Substitutions in a minibinder against Naegleria D-aminoacyl-tRNA deacylase

A tryptophan, the only one in the target chain, marked the binding site on D-aminoacyl-tRNA deacylase from Naegleria. The starting 94-residue minibinder paired its second strand with the strand bearing this tryptophan and laid its second helix alongside. All structures and binding effects described here were computational predictions, not measurements.

Target sequence: MSKARVILQNITSANLLMNNVDEWKSTVNNRGVVLYLSFMKGCTSEDVSKIVKQILQSKSISTGLDSKQAICELDNFDIVIVPQASIAGKLKDKNFQYYQLIDKDTGLQLYEHFVKEVHSMMTGREGNVIISGTYGNRQGLQFSSDGPYCHIFEV

Starting binder, the initial running best: SDERLAAVRRFVDRRADAFARNIERQFKQQTGLTDVTITIEATVSVDSSGRYKIDFSLTIKGNGDDKKLTAEQLAIFRRLARRYFNQLSADANS

Predicted structure:
Amino acid sequence: MSKARVILQNITSANLLMNNVDEWKSTVNNRGVVLYLSFMKGCTSEDVSKIVKQILQSKSISTGLDSKQAICELDNFDIVIVPQASIAGKLKDKNFQYYQLIDKDTGLQLYEHFVKEVHSMMTGREGNVIISGTYGNRQGLQFSSDGPYCHIFEV
Amino acid sequence: SDERLAAVRRFVDRRADAFARNIERQFKQQTGLTDVTITIEATVSVDSSGRYKIDFSLTIKGNGDDKKLTAEQLAIFRRLARRYFNQLSADANS
């Protein structure tokens, strides 16, 4: 049973609606990722550290023919972190069920740890914009991509 | 030192505010919108080796009749932000 799930989507640009109304944050580079994430029951801070390392250290970003790099190796590369409970949903009949979601207070603490770890692992890089959505808020997202490259990470 | 970090933070904050005002002025000029607010927030952190890193967060908020920003207007914001972000990052590292 998965404790944390993250979907990585390659992007060229993104805008995130922070407050469901009128406040937008924007990427500035022409390359980056959106990370949709959810935490399930039993997830710990150690699980969060593990999945952040997997995401940022995996050779998932194409930088040329036959060449891939890890996010933590890149300057001028943007990261948009979006808490998204829907990716933890399981379809039962015609409705999604979310019985496996971690409680809100623990989820917030794990989310804050996730964001902190992403910033920490990017400390040696320059020119990156890291945008983190507000936990528990409905968020609007607009993005562009030059290919539908996605990856799924679970721990 | 704490005093040096505080001085860096003050310098970066002043530069970020100046760039935000420039982006806001040009955005209003290019879009015709009059009631938008652009902010740039800086976060300064220090790694284990004593190197500091400055991260910027760029925000646009529509107000009143300009509350609903279009995809085209957000693209204008992104283009302006990208132009000034490189200069802001260079200034912060000098």

Trial 1. The variant with L to V at position 58 was predicted to bind far more weakly than the running best. On the binder's second strand, L58 had rested against target V28. The variant could not be placed reliably on the target, leaving the cause unclear, and was dropped.

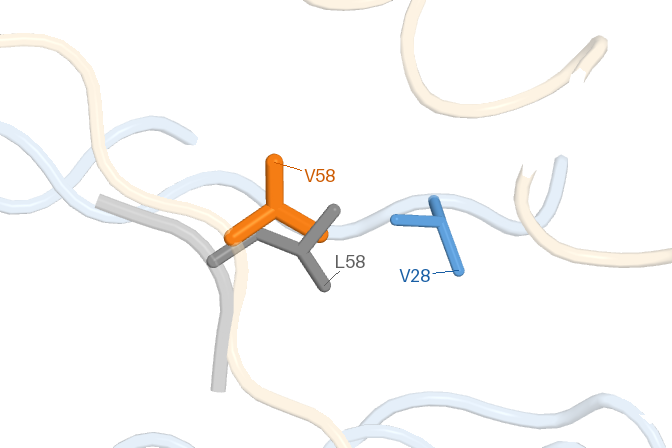
L to V at position 58 near target V28, with the old side chain gray, the new one orange and target residues blue. Here and below, any dashes link polar atoms that lie close in one sampled model; the text follows the consensus of the predictions, so the two can differ.

Trial 2. Four substitutions were evaluated together: S to V at position 57, G to R at 62, L to F at 74 and F to L at 77. This binder was predicted to bind more strongly and became the running best. On the second strand, V57 replaced a hydrogen bond to target K25 with packing, while R62 kept the backbone pairing with target D22. On the second helix, F74 still met target N15 and W24, but L77 only grazed target S26. Elsewhere, binder E41 gained a salt bridge to target K25, and binder I60 and K67 made new contacts with target W24. No single substitution could be credited from this trial.

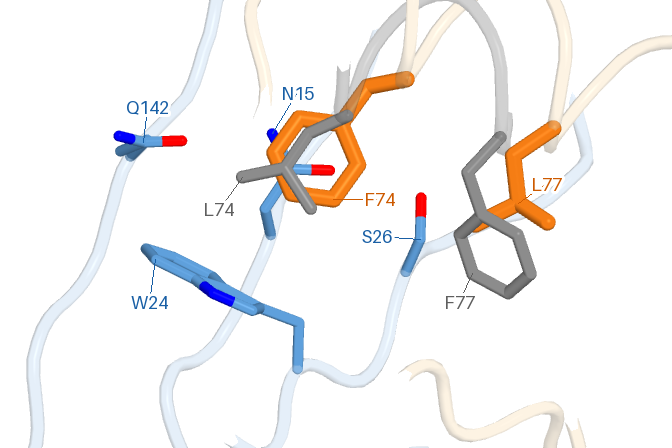
L to F at position 74 and F to L at 77, with target N15, W24, S26 and Q142.

Trial 3. The computed outcome for R to K at position 82 with S to R at 89 was a gain in binding, and both second-helix substitutions were kept. R82 had engaged target V28, whereas K82 donated hydrogen bonds to target N29 and N76. The long R89 side chain reached target G127, where serine had made no lasting contact.

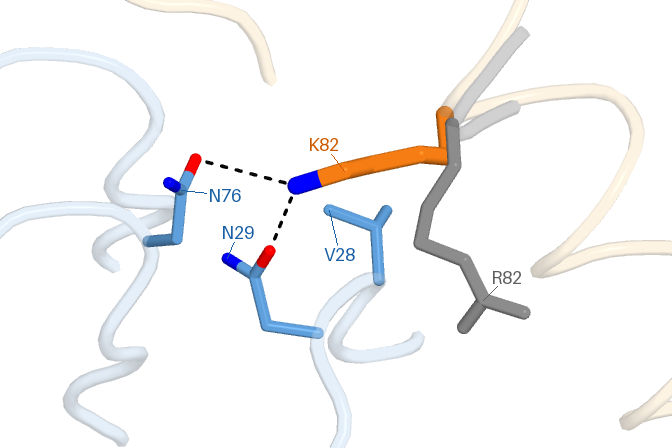
R to K at position 82, with target V28, N29 and N76.

Trial 4. The variant with G to P at position 64 was expected to bind on par with the running best and was not retained. The loop proline added packing against target V21, but binder K67 lost its contacts with target D22 and W24, possibly offsetting it.

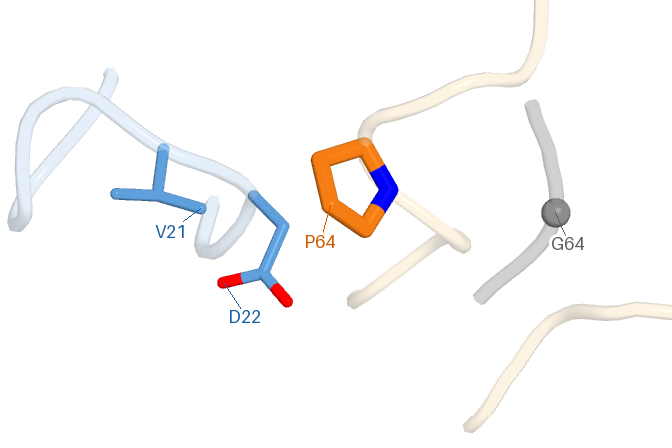
G to P at position 64 near target V21 and D22, with the old binder superposed on the new pose.

Trial 5. K to Q at position 53 and T to V at 59 were evaluated together. Predicted binding roughly matched the running best, which stood. On the second strand, Q53 hydrogen-bonded to the backbone of target G124 and R125 instead of M122. V59, similar in shape to threonine, kept the packing against target K25 and added target E23.

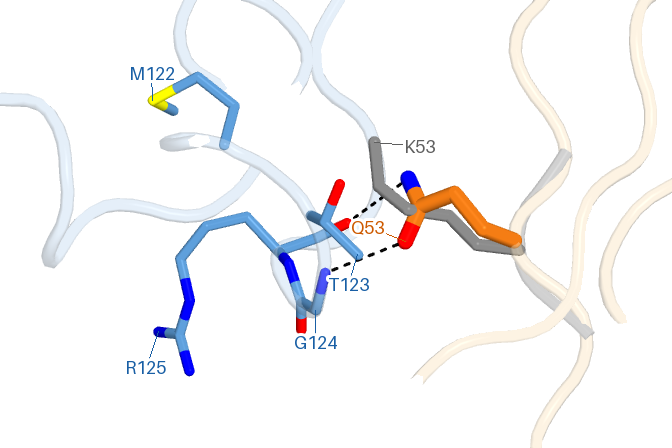
K to Q at position 53, with target M122, T123, G124 and R125.

Trial 6. For I to V at position 60 with R to H at 62, the modelled outcome was a loss of binding, and neither was kept. Both strand positions preserved their backbone hydrogen bonds to target W24 and D22, respectively, and V60 still lay against the tryptophan. The contacts did not explain the loss.

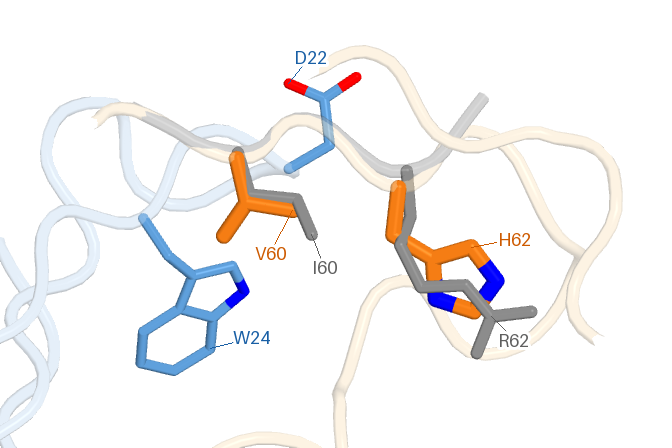
I to V at position 60 and R to H at 62, with target D22 and W24.

Trial 7. The variant with R to I at position 78 and K to H at 82 was predicted to bind far more weakly and was discarded. From the second helix, R78 had stretched across target S13, T27 and V28 and hydrogen-bonded to N15, while binder K82 had bonded to target N29 and N76. The shorter replacements may have been unable to sustain this network, although no dependable complex emerged to inspect.

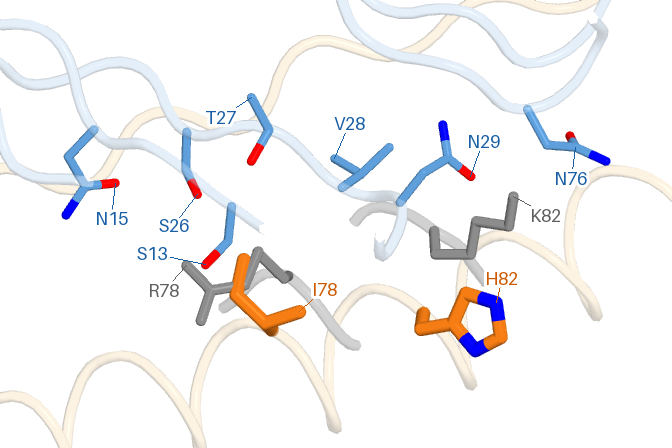
R to I at position 78 and K to H at 82, with target residues including N15, V28, N29 and N76.

Trial 8. F to Y at position 85 was evaluated alone. This binder was computed to bind more strongly and became the running best. On the second helix, F85 had lain against target V28 and V129. Tyrosine met target G127 and V129 and hydrogen-bonded to the backbone of N128, suggesting that its hydroxyl added a polar anchor while the ring continued to pack.

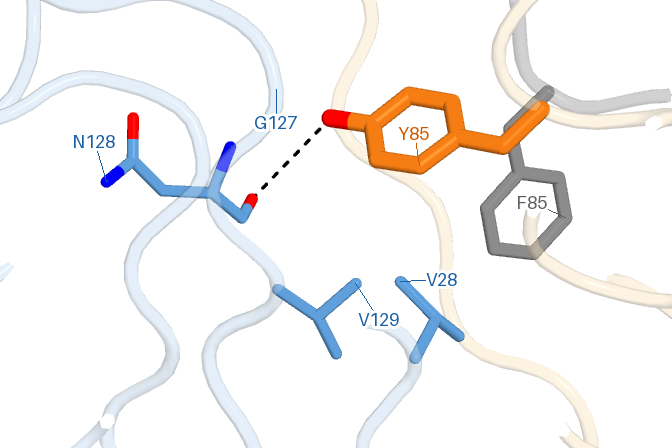
F to Y at position 85, with target V28, G127, N128 and V129.

Trial 9. The predicted outcome for K to R at position 82 was a loss of binding, so lysine stayed. Arginine kept the hydrogen bond to target N29 but gave up the bond to N76 and the packing against V28. Since both side chains are positive, lysine's advantage probably lay in the fit of its compact amino group.

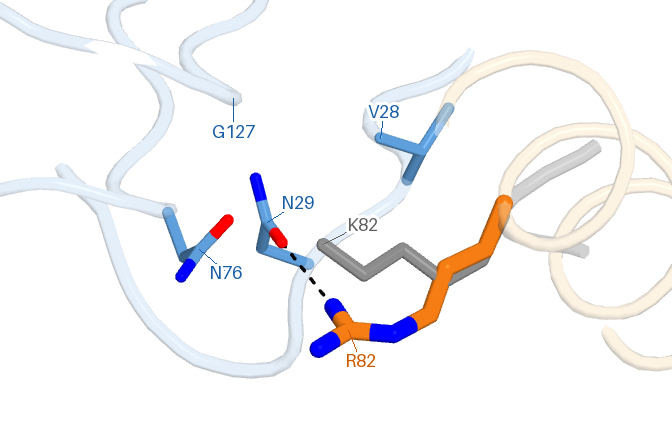
K to R at position 82, with target V28, N29, N76 and G127.

Trial 10. The variant with V to L at position 46 was expected to bind about as well as the running best and was not adopted. Neither side chain at this first-strand position consistently touched the target. Binder K53 lost its hydrogen bond to the target M122 backbone at no evident cost.

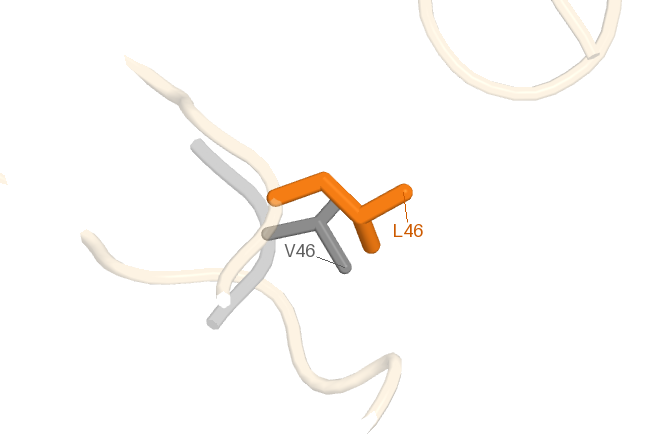
V to L at position 46, with no target residue close enough to draw.

Trial 11. D to E at position 2 and L to V at 58 were evaluated together. Predicted binding was stronger, and both were carried forward. Position 2, on the first helix, had no persistent target contact before or after. L58 now only brushed target W24, K25 and S26; V58 brushed these and target V28, against which binder R78 regained packing. These small changes did not explain the contrast with trial 1, which could have reflected the intervening substitutions or the accompanying E2.

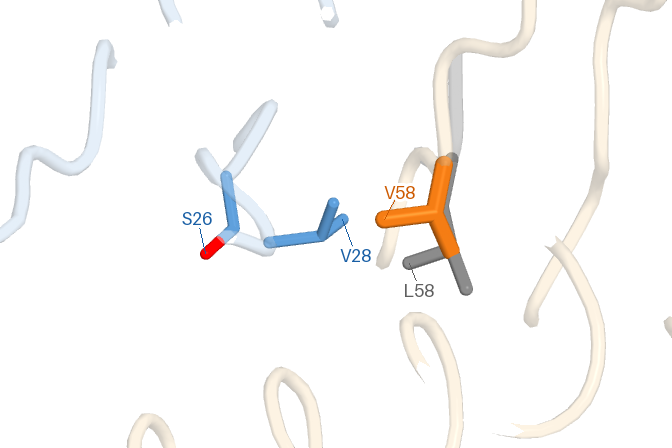
L to V at position 58, with target S26 and V28.

Trial 12. For F to L at position 74, the computed outcome was a large loss of binding, and phenylalanine was retained. F74 had covered target N15 and W24, whereas leucine met target S13, N15 and Q142 and left the tryptophan. Binder K67 also lost its hold on target D22 and W24. The broad aromatic ring probably helped seat this end of the interface.

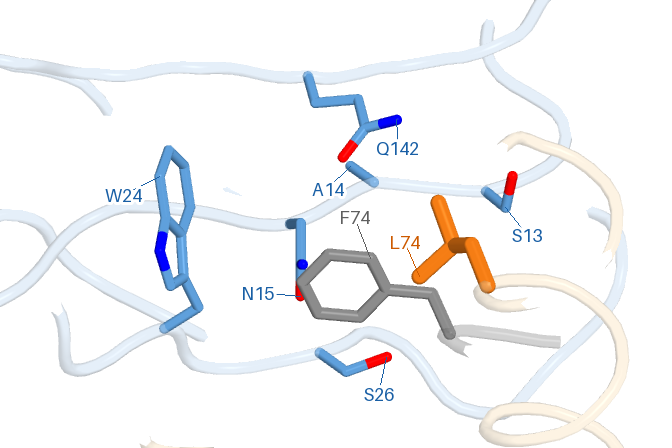
F to L at position 74, with target residues including S13, N15, W24 and Q142.

Trial 13. The variant with T to W at position 59 and F to D at 74 was predicted to bind far more weakly and was dropped. W59 extended the packing against target E23 and K25 to M18. D74 hydrogen-bonded to target S13 and N15, but target W24 lost its packing with binder positions 60 and 74. Loss of the ring at 74 was a plausible cause, given trial 12, although W59 was not tested separately.

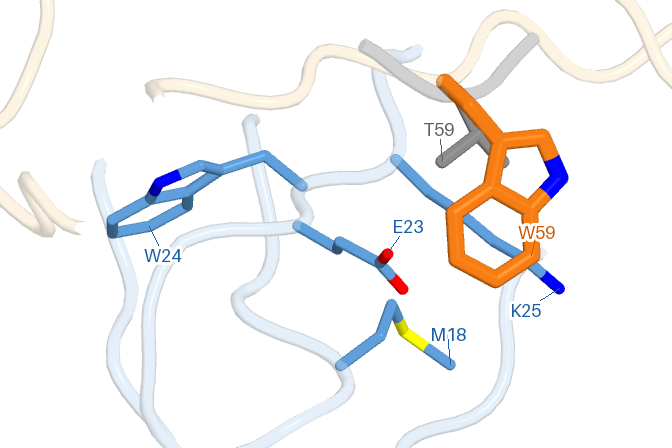
T to W at position 59, with target M18, E23, W24 and K25.

Trial 14. R to L at position 78 was evaluated alone. Modelled binding was far weaker, so arginine stayed. Leucine still touched target S13 but lost T27, V28 and the hydrogen bond to N15, and binder F74 parted from target W24. This largely polar patch appeared to need arginine's reach and hydrogen-bonding tip.

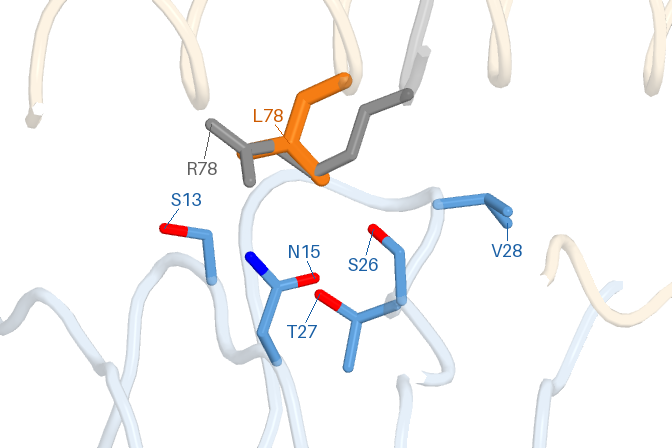
R to L at position 78, with target S13, N15, S26, T27 and V28.

Trial 15. The predicted outcome for R to H at position 51, R to V at 78, A to G at 81 and R to H at 89 was a large loss of binding, and none was kept. Binder R51, on the second strand, and R89 had formed salt bridges with target E126, while binder R78 and A81 had rested against target V28. Glycine can also destabilize a helix, but with four changes and no trustworthy bound structure, the cause could not be assigned.

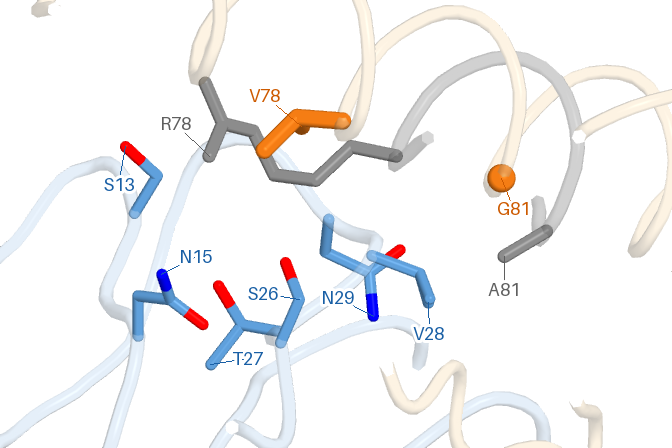
R to V at position 78 and A to G at 81, with target residues including S13, N15, T27 and V28.

Trial 16. The variant with D to Q at position 47 and R to Y at 78 was expected to bind far more weakly and was set aside. D47, on the first strand, had sat near the like-charged target E126, so a neutral amide might have eased repulsion. The variant's placement was uncertain, but trial 14 made removal of R78 the likelier cause.

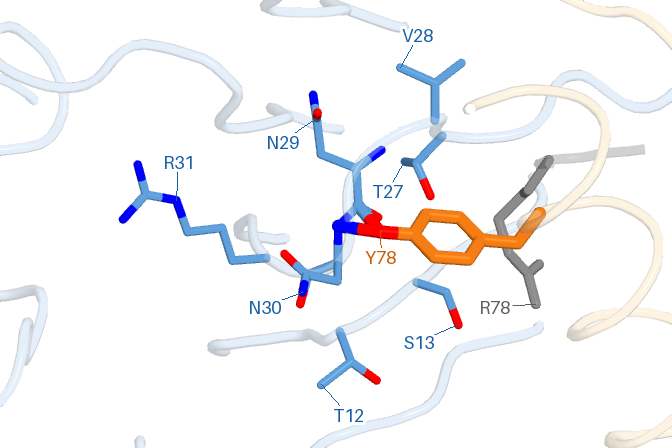
R to Y at position 78, with target residues including S13, T27, V28 and N29.

Trial 17. K to H at position 53, R to H at 78, Y to S at 85 and R to Q at 89 were evaluated together. This binder was computed to bind far more weakly and was discarded. H53 moved from target M122 and T123 to G124, R125 and E126. Binder H78 hydrogen-bonded to target N15 and the T27 backbone but lacked arginine's packing. Binder S85 lost tyrosine's contacts, and Q89 could not keep the salt bridge to target E126. Any of these changes could have contributed.

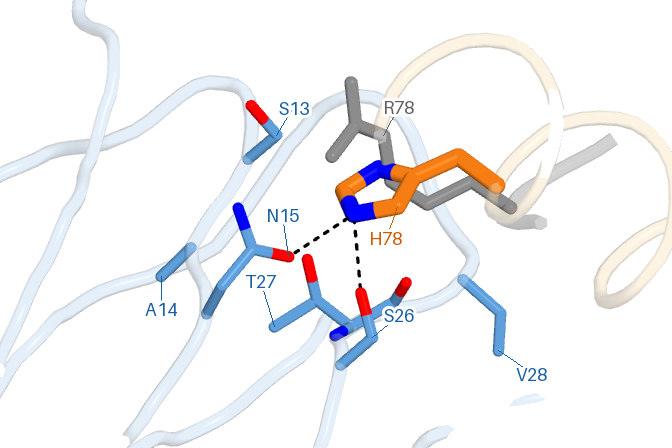
R to H at position 78, with target residues including S13, N15, T27 and V28.

Trial 18. For S to T at position 45 with V to L at 46, the predicted binding outcome was essentially neutral, and the running best stood. Neither first-strand position made sustained contact with the target before or after.

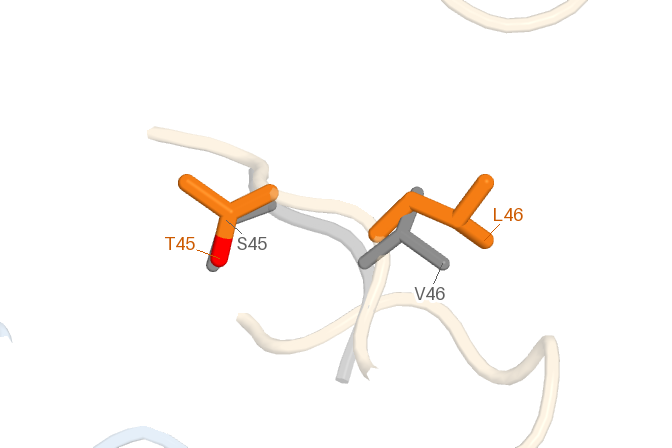
S to T at position 45 and V to L at 46, with no target residue close enough to draw.

The best design overall came from trial 11, combined the substitutions of trials 2, 3, 8 and 11, and had a confidently modelled interface. It was predicted to bind far more strongly than the starting binder.

Final binder: SEERLAAVRRFVDRRADAFARNIERQFKQQTGLTDVTITIEATVSVDSSGRYKIDFVVTIKRNGDDKKLTAEQFAILRRLAKRYYNQLRADANS

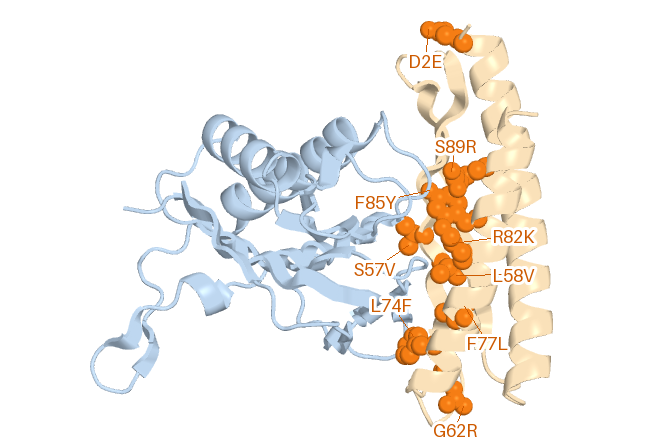
The final complex, with the target pale blue, the binder pale orange and side chains that differ from the start as orange spheres.

The predictions favored a binder that paired its strand backbone at positions 60 and 62 with target W24 and D22 and presented four main side chains from the adjacent helix. These were an aromatic F74 against target W24 and N15; a long R78 spanning target S13, T27 and V28 while bonding to N15; K82 bridging target N29 and N76; and Y85 packing against target G127 and V129 while bonding to the N128 backbone. Complementary charges surrounded them, with binder E41 facing target K25 and binder R51 and R89 facing target E126, although none was tested alone.

The predictions disfavored leucine at 74 or 78 and arginine at 82, and every variant lacking R78 fared far worse. Pairing V60 with H62 also reduced computed binding, while the changes tried at 45, 46 and 64 made little difference. Valine at 58 appeared in both a large predicted loss and a gain, so it could be judged only in its sequence context.